# Designing a minibinder against bacterial acylphosphatase

This site on bacterial acylphosphatase mixes greasy and polar chemistry in a small space. A helix displays a tryptophan among charged and polar neighbours, and a glycine-rich loop beside it offers a valine and bare backbone. A binder has to cover the hydrophobic surface without leaving the nearby polar groups short of partners.

Target sequence: MENERSGDGSKAGRGWRVEGRVQGVGFRWFVQEKATRLGLAGWVRNEADGSVRVEARGSPEAMARLEEALAVGPPSAEVRGVKEVPSRPVEEGEGFEIRHQGASR

Starting minibinder, 82 residues: SKEELREGVDKFGDLYLKARAKGGEKEKNEALKYVRRLRKMARKMKLKEVDELLKKLEEVVKKGKSRKEFRKYFMKVFELLR

Predicted structure:
Amino acid sequence: MENERSGDGSKAGRGWRVEGRVQGVGFRWFVQEKATRLGLAGWVRNEADGSVRVEARGSPEAMARLEEALAVGPPSAEVRGVKEVPSRPVEEGEGFEIRHQGASR
Amino acid sequence: SKEELREGVDKFGDLYLKARAKGGEKEKNEALKYVRRLRKMARKMKLKEVDELLKKLEEVVKKGKSRKEFRKYFMKVFELLR
């Protein structure tokens, strides 16, 4: 008998908070494009504190490549830091979406 | 300013996504009105290439062209407003 995961049974995912001059610069579209090409499901959202929040689910290799892309950002961005944060369960949904604050706050 | 225009373009992207998701004429018209304001701002700042790309984005919205086509011009605007 094999425990698939000893955690909560959610699918493997990672979460990040991106800090810097990262809002108003096309960051969310950049992330969506990268994540979609990498086959990741998840979402990206602007946060009230000026950071960008990213959740991704998919292969560990694809998530590592997304993390690398977050550190670079689009041409207009100035990324000062990419911090991994506790991943939240990603609802069963397909693809990678851009979210805005309406539903969340 | 250039920063103000850049932030406006980013908001236009949100309005575009809302219009695609809802499919309503109200959301489409809101996006069109907004990009036309951005075009006025670009022309006032003498940013010809930005205005030309915004015109293409306006046509994508007006004529319901593909999201891939929108993304192409949209990301080029940010390259120019770097």
């Amino acid at each position: 008998m094999e425990n698939e995961r000893s955690g909560d049974g959610s699918k493997a995912g990672r979460g990040w908070r991106v800090e810097g001059r990262v809002q108003g610069v096309g960051f969310r579209w950049f992330v969506q494009e990268k994540a979609t090409r990498l086959g990741l499901a998840g979402w990206v959202r602007n946060e009230a504190d000026g950071s960008v929040r990213v959740e991704a689910r998919g292969s560990p290799e694809a998530m590592a490549r997304l993390e690398e892309a977050l550190a670079v950002g689009p041409p207009s961005a100035e990324v000062r830091g990419v911090k991994e944060v506790p991943s939240r369960p990603v609802e069963e949904g397909e693809g990678f979406e851009i979210r805005h604050q309406g539903a969340s706050r | 300013s250039k920063e103000e225009l850049r932030e406006g373009v980013d908001k236009f992207g949100d309005l575009y996504l809302k219009a695609r998701a809802k499919g309503g004429e109200k959301e489409k018209n809101e996006a069109l009105k907004y990009v036309r304001r951005l075009r006025k701002m670009a022309r006032k700042m003498k940013l010809k290439e930005v205005d030309e790309l915004l015109k293409k984005l306006e046509e994508v919205v007006k004529k319901g062209k593909s999201r891939k086509e929108f993304r192409k011009y949209f990301m080029k605007v940010f390259e120019l407003l770097r």

Nothing here comes from an experiment: the structures and all effects on binding are a model's predictions.

The binder starts with helices 1 and 4 facing the site. Its Y16, L17, F70, R71 and F74 surround target W29, while its D10 and D14 form salt bridges with target R28. Each trial alters the best design so far, called the incumbent, and is compared with it. All changes are in the binder.

## The target's loop and the scaffold behind the interface

Trial 1 makes R6T in helix 1, and predicted affinity rises. The arginine rests against target V25 but also brings a positive charge close to target R21. Threonine keeps the valine contact without the charge, so relief of repulsion is a likely explanation. Binder D14 also gains a contact with target H100. T6 is carried forward.

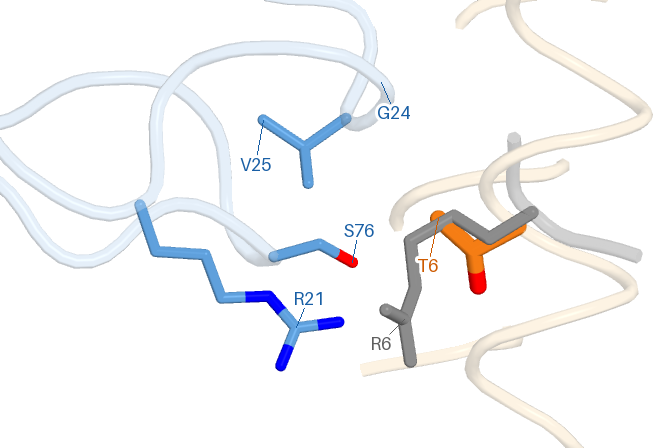
R6T beside target R21 and V25, with the old side chain in gray, the new one in orange and target residues in blue. Dashes in these pictures mark polar contacts in a single prediction; the discussion ignores those that don't recur across predictions.

In trial 2, V50A in helix 3 is predicted to bind far worse. Neither side chain has a lasting contact with the target, yet the interface shifts. Binder T6 leaves target V25, and binder F78 loses a backbone hydrogen bond to target S76. New polar links, from binder D10 to target G24 and binder R71 to target E33, do not compensate. The valine may support the binder's fold, though the contacts cannot establish this.

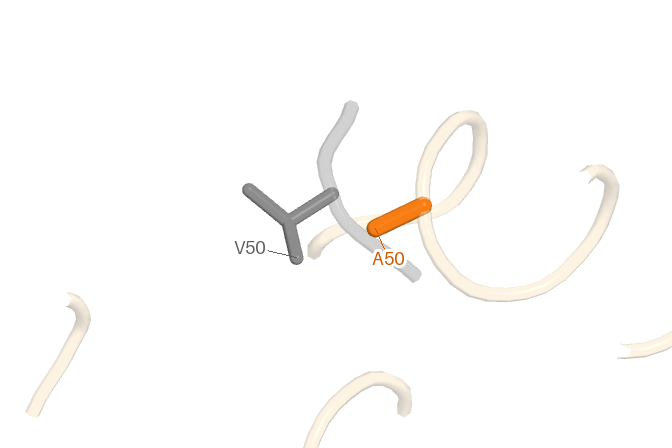
V50A, with no target residue close enough to be drawn.

## Helix 4 along the hydrophobic patch

Trial 3 combines D10E, Y16M, R67L and M75H, and underperforms by a wide margin in silico. E10 keeps the salt bridge to target R28 but gives up the aspartate's hold on target G24 and the G26 backbone. M16 still meets target W29, while L67 cannot make the hydrogen bond to target Q32. Position 75 trades target W29 and F30 for P74 and P75, and binder D14 loses its bridge to target R28. No single change can be blamed.

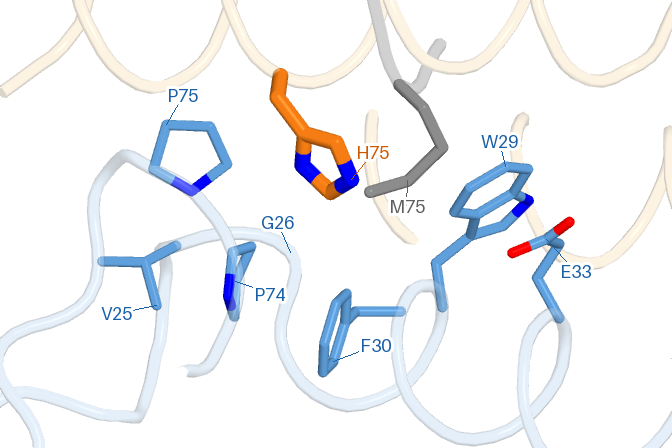
M75H among target W29, F30, P74 and P75.

With F78M in trial 4, the design is more likely to bind, by the model. The phenylalanine in helix 4 touches target V25 and G26 and has a backbone hydrogen bond to target S76, whereas methionine keeps only the V25 contact. Binder F74 now reaches target G26, although binder R67 loses its hydrogen bond to target Q32. A slimmer, flexible side chain may let the neighbouring ring settle against the loop. M78 joins T6 in the incumbent.

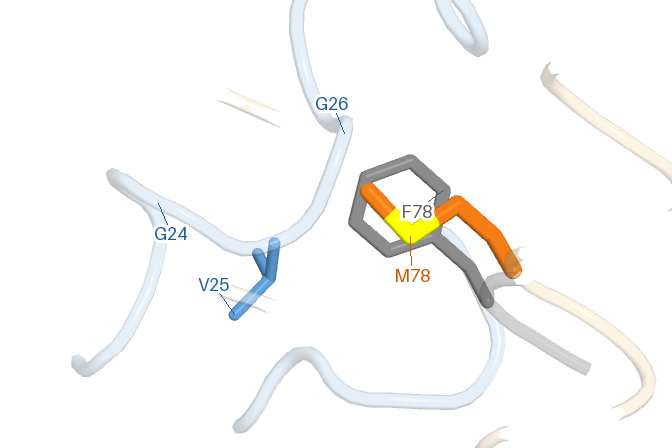
F78M next to target G24, V25 and G26.

## Helix 1 opposite target R28 and W29

Trial 5 introduces D14Q, and predicted affinity falls sharply. The aspartate forms a salt bridge with target R28, and with glutamine the model cannot place the binder reliably. An amide can hydrogen-bond but carries no charge, which suggests that the ion pair helps anchor helix 1.

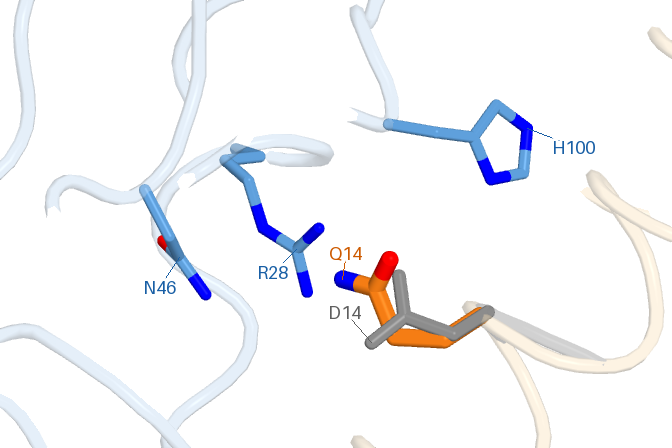
D14Q laid onto the earlier design's pose, near target R28, N46 and H100.

G13D, in trial 6, makes the design far less likely to bind, by the model. The glycine only grazes target W29, and the variant has no dependable binding geometry. A light contact need not mean spare room: helix 1 probably passes so close to the tryptophan that an added side chain crowds it, and burying a carboxylate there would be costly too.

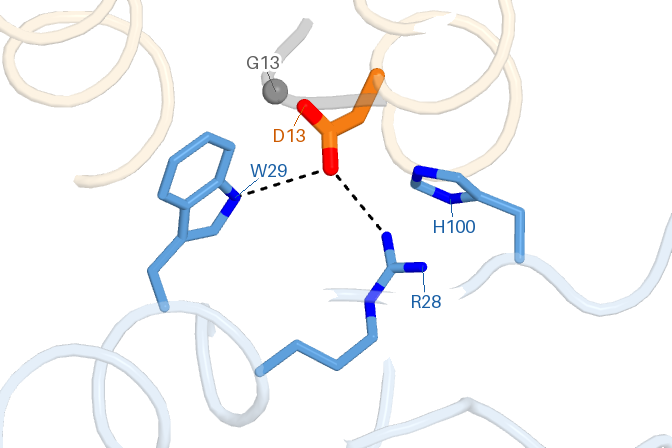
G13D with target R28, W29 and H100.

Trial 7 brings together D10E, D14G, L17I and R71N, and is strongly disfavored by the calculation. In the incumbent, both aspartates pair with target R28, L17 lies against target W29 and I98, and R71 meets target W29, Q32 and E33. The variant yields no trustworthy arrangement from which to read new contacts. Removing the charge at position 14 might be enough, given trial 5, but the effects are not separated.

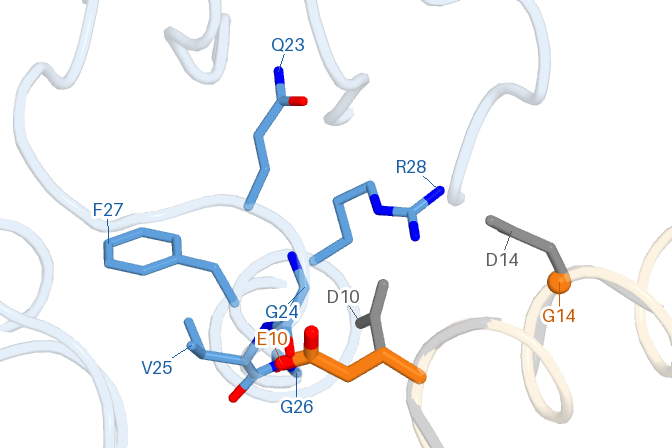
D10E and D14G laid onto the earlier design's pose, beside target residues Q23 through R28.

## Contacts with the target's loops

Trial 8 changes the binder's C-terminal residue, R82T, and the design is predicted to bind worse. Arginine lies against target P75. Threonine touches both P75 and S76 of the target, but binder F74 loses target G26. The added contact at the edge may come at the cost of a more useful one nearer the centre.

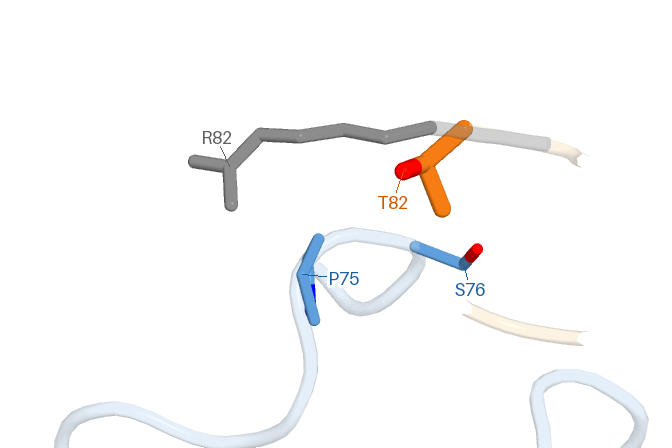
R82T beside target P75 and S76.

Predicted affinity drops steeply with D10P in trial 9. The aspartate touches target G24, accepts a hydrogen bond from the target's G26 backbone and pairs with target R28. Proline offers only a nonpolar contact with target V25, and it can also distort a helix. Binder F74 and M75 lose target G26 and F30 respectively, while binder A21 picks up target H100. Lost polar anchoring and altered helix shape are both plausible causes.

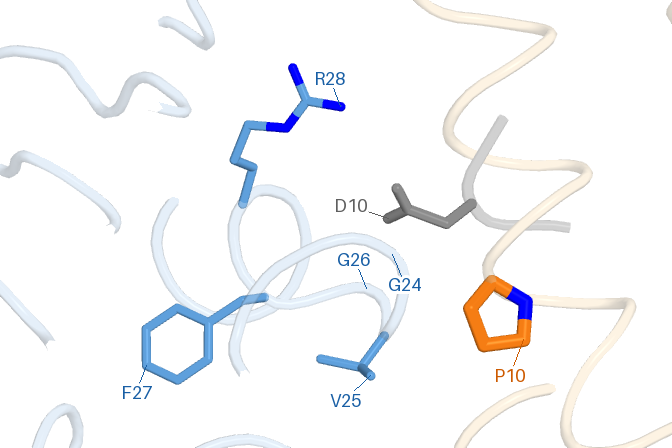
D10P against target G24, V25, G26 and R28.

Trial 10 applies T6R, A19V, R67H and M78F, and greatly underperforms the incumbent in silico. R6 again puts its charge near target R21, and F78 takes target G26 back from binder F74. Position 19 stays clear of the target, while H67 gains a contact with target W29 and a hydrogen bond to target Q32. Undoing two earlier gains probably accounts for much of the decline, leaving the separate worth of V19 and H67 unknown.

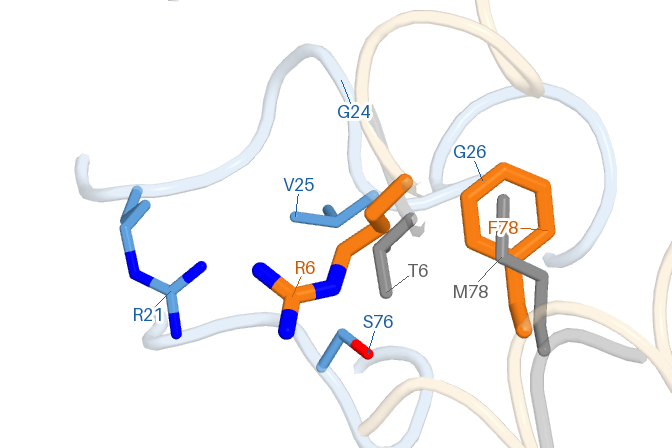
M78F and T6R with target R21, V25, G26 and S76.

## Around target W29, Q32 and E33

The calculation disfavors R71E, the change in trial 11. Both side chains lie along target W29 and E33, but only arginine hydrogen-bonds to target Q32. Binder R67 takes up a bond to that glutamine without making up the difference. Glutamate also places a negative charge beside target E33, which is probably repulsive.

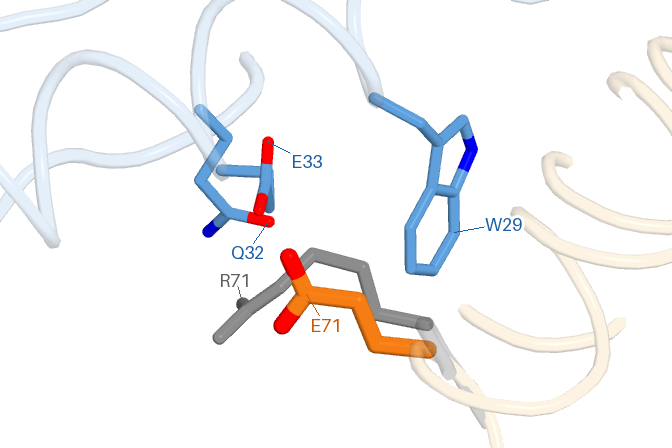
R71E facing target W29, Q32 and E33.

Trial 12, with G13H, F70Y, F74W and E79I, is predicted to bind far worse. In the incumbent, G13 brushes target W29, both phenylalanines press against it, F74 also meets target G26, and E79 skims target P75. The model finds no convincing placement for the variant. Extra bulk around the tryptophan is a reasonable suspect, and would agree with trial 6, but no change is isolated.

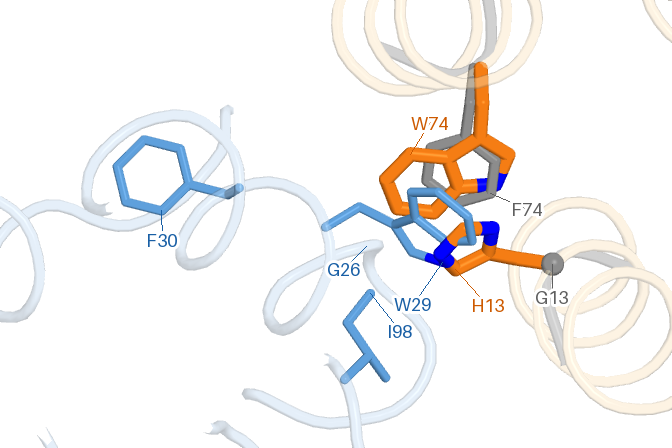
F74W and G13H laid onto the earlier design's pose, with target G26, W29, F30 and I98.

In trial 13, R67Q outperforms the incumbent in silico. The arginine in helix 4 makes only glancing contact with target W29 and Q32. Glutamine settles against the tryptophan and hydrogen-bonds to target Q32, so a shorter, neutral polar side chain seems to suit the spacing. Histidine makes the same contacts in trial 10, where the accompanying changes may mask a benefit. Q67 is kept along with T6 and M78.

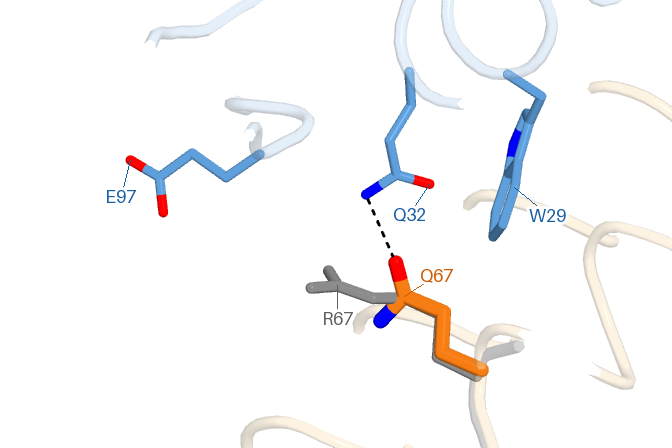
R67Q near target W29, Q32 and E97.

## The target's F30 patch and H100 edge

Trial 14 makes A21E, K46R, K65G and M75L, and predicted affinity rises. Leucine preserves the methionine's contacts with target W29 and F30 and adds one with target E33. E21 just reaches target H100, where alanine has no regular contact, and loop positions 46 and 65 remain away from the target. M75L has the clearest interface role, but effects through the binder's loops cannot be excluded. All four changes enter the incumbent.

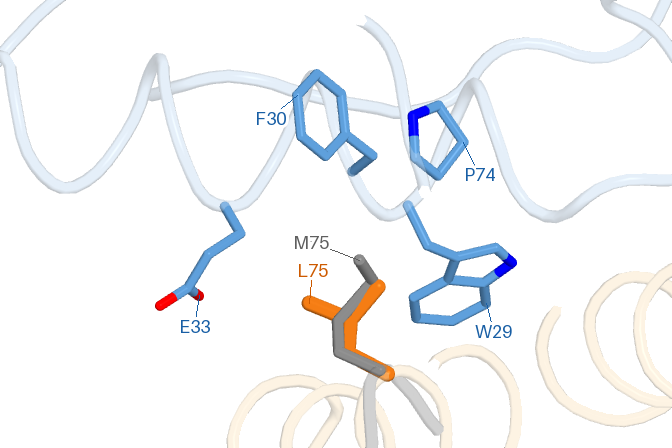
M75L with target W29, F30, E33 and P74.

L75Y, in trial 15, leaves the design much less likely to bind, by the model. Tyrosine retains the contact with target E33 but loses target W29 and F30, and binder F74 comes away from target G26. The rigid, polar-tipped ring apparently fits this patch poorly. Histidine at this position loses the same aromatic partners in trial 3.

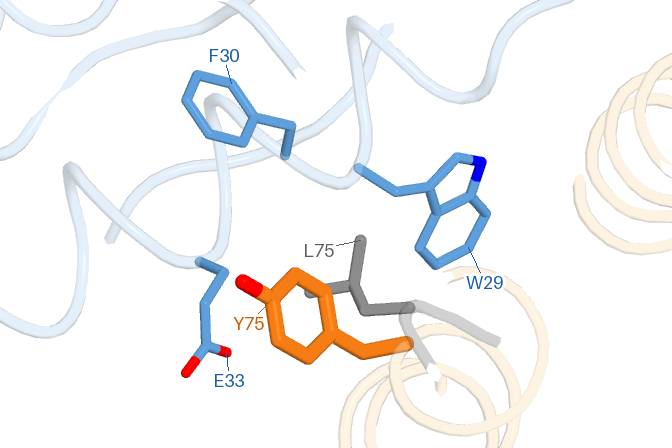
L75Y beside target W29, F30 and E33.

Trial 16 makes E21A in helix 1, and predicted affinity is essentially unchanged. Alanine gives up the glutamate's faint contact with target H100, which evidently contributes little. The gain in trial 14 therefore probably lies among its other three changes. The incumbent stays, with E21.

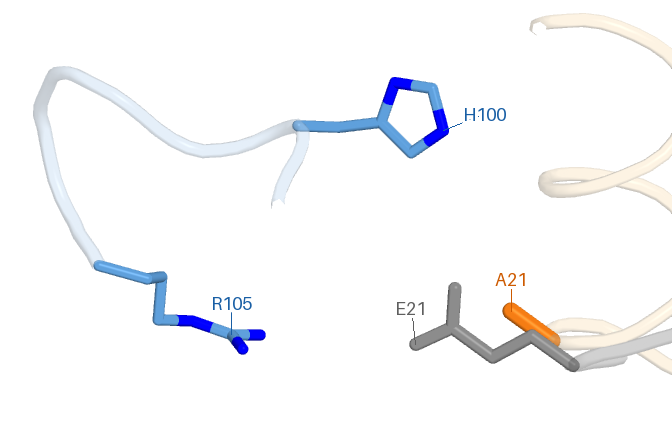
E21A near target H100 and R105.

## The whole interface

The best design is that of trial 14, which carries R6T, A21E, K46R, K65G, R67Q, M75L and F78M. It is predicted to bind far better than the start, and its interface is modelled with confidence.

Final sequence: SKEELTEGVDKFGDLYLKAREKGGEKEKNEALKYVRRLRKMARKMRLKEVDELLKKLEEVVKKGGSQKEFRKYFLKVMELLR

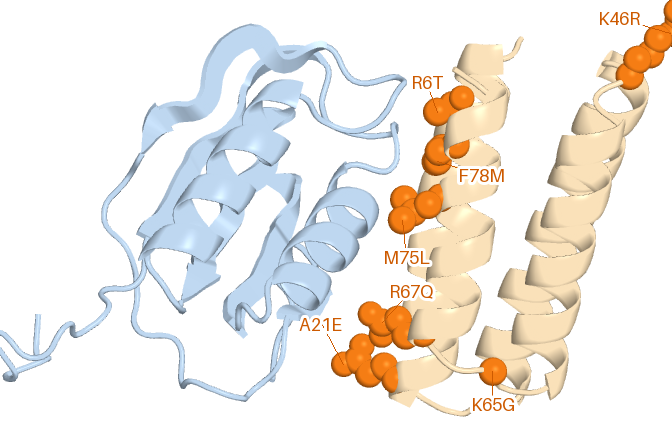
The whole final complex, with the target in pale blue, the binder in pale orange and the side chains that differ from the start as orange spheres.

The predictions favor a binder that pairs an acidic anchor with a close-fitting cradle for target W29. On helix 1, D10 and D14 supply the anchor by pairing with target R28, and D10 also holds the backbone of the target's loop. Binder Y16, L17, F70 and F74 provide aromatic and aliphatic walls around the tryptophan, and G13 appears to leave it room.

On helix 4, the calculation favors glutamine at 67 for target Q32, arginine at 71 for target Q32 and E33, a nonaromatic hydrophobe such as leucine at 75 for target W29 and F30, and methionine at 78 for target V25. At the edges, it prefers a small neutral residue such as threonine at binder position 6, and arginine over threonine at 82.

The predictions argue against like charges near target R21 or E33, removing either anchoring carboxylate, adding bulk at binder position 13 and placing a polar ring at 75. They also favor keeping binder V50, even though it lies outside the interface.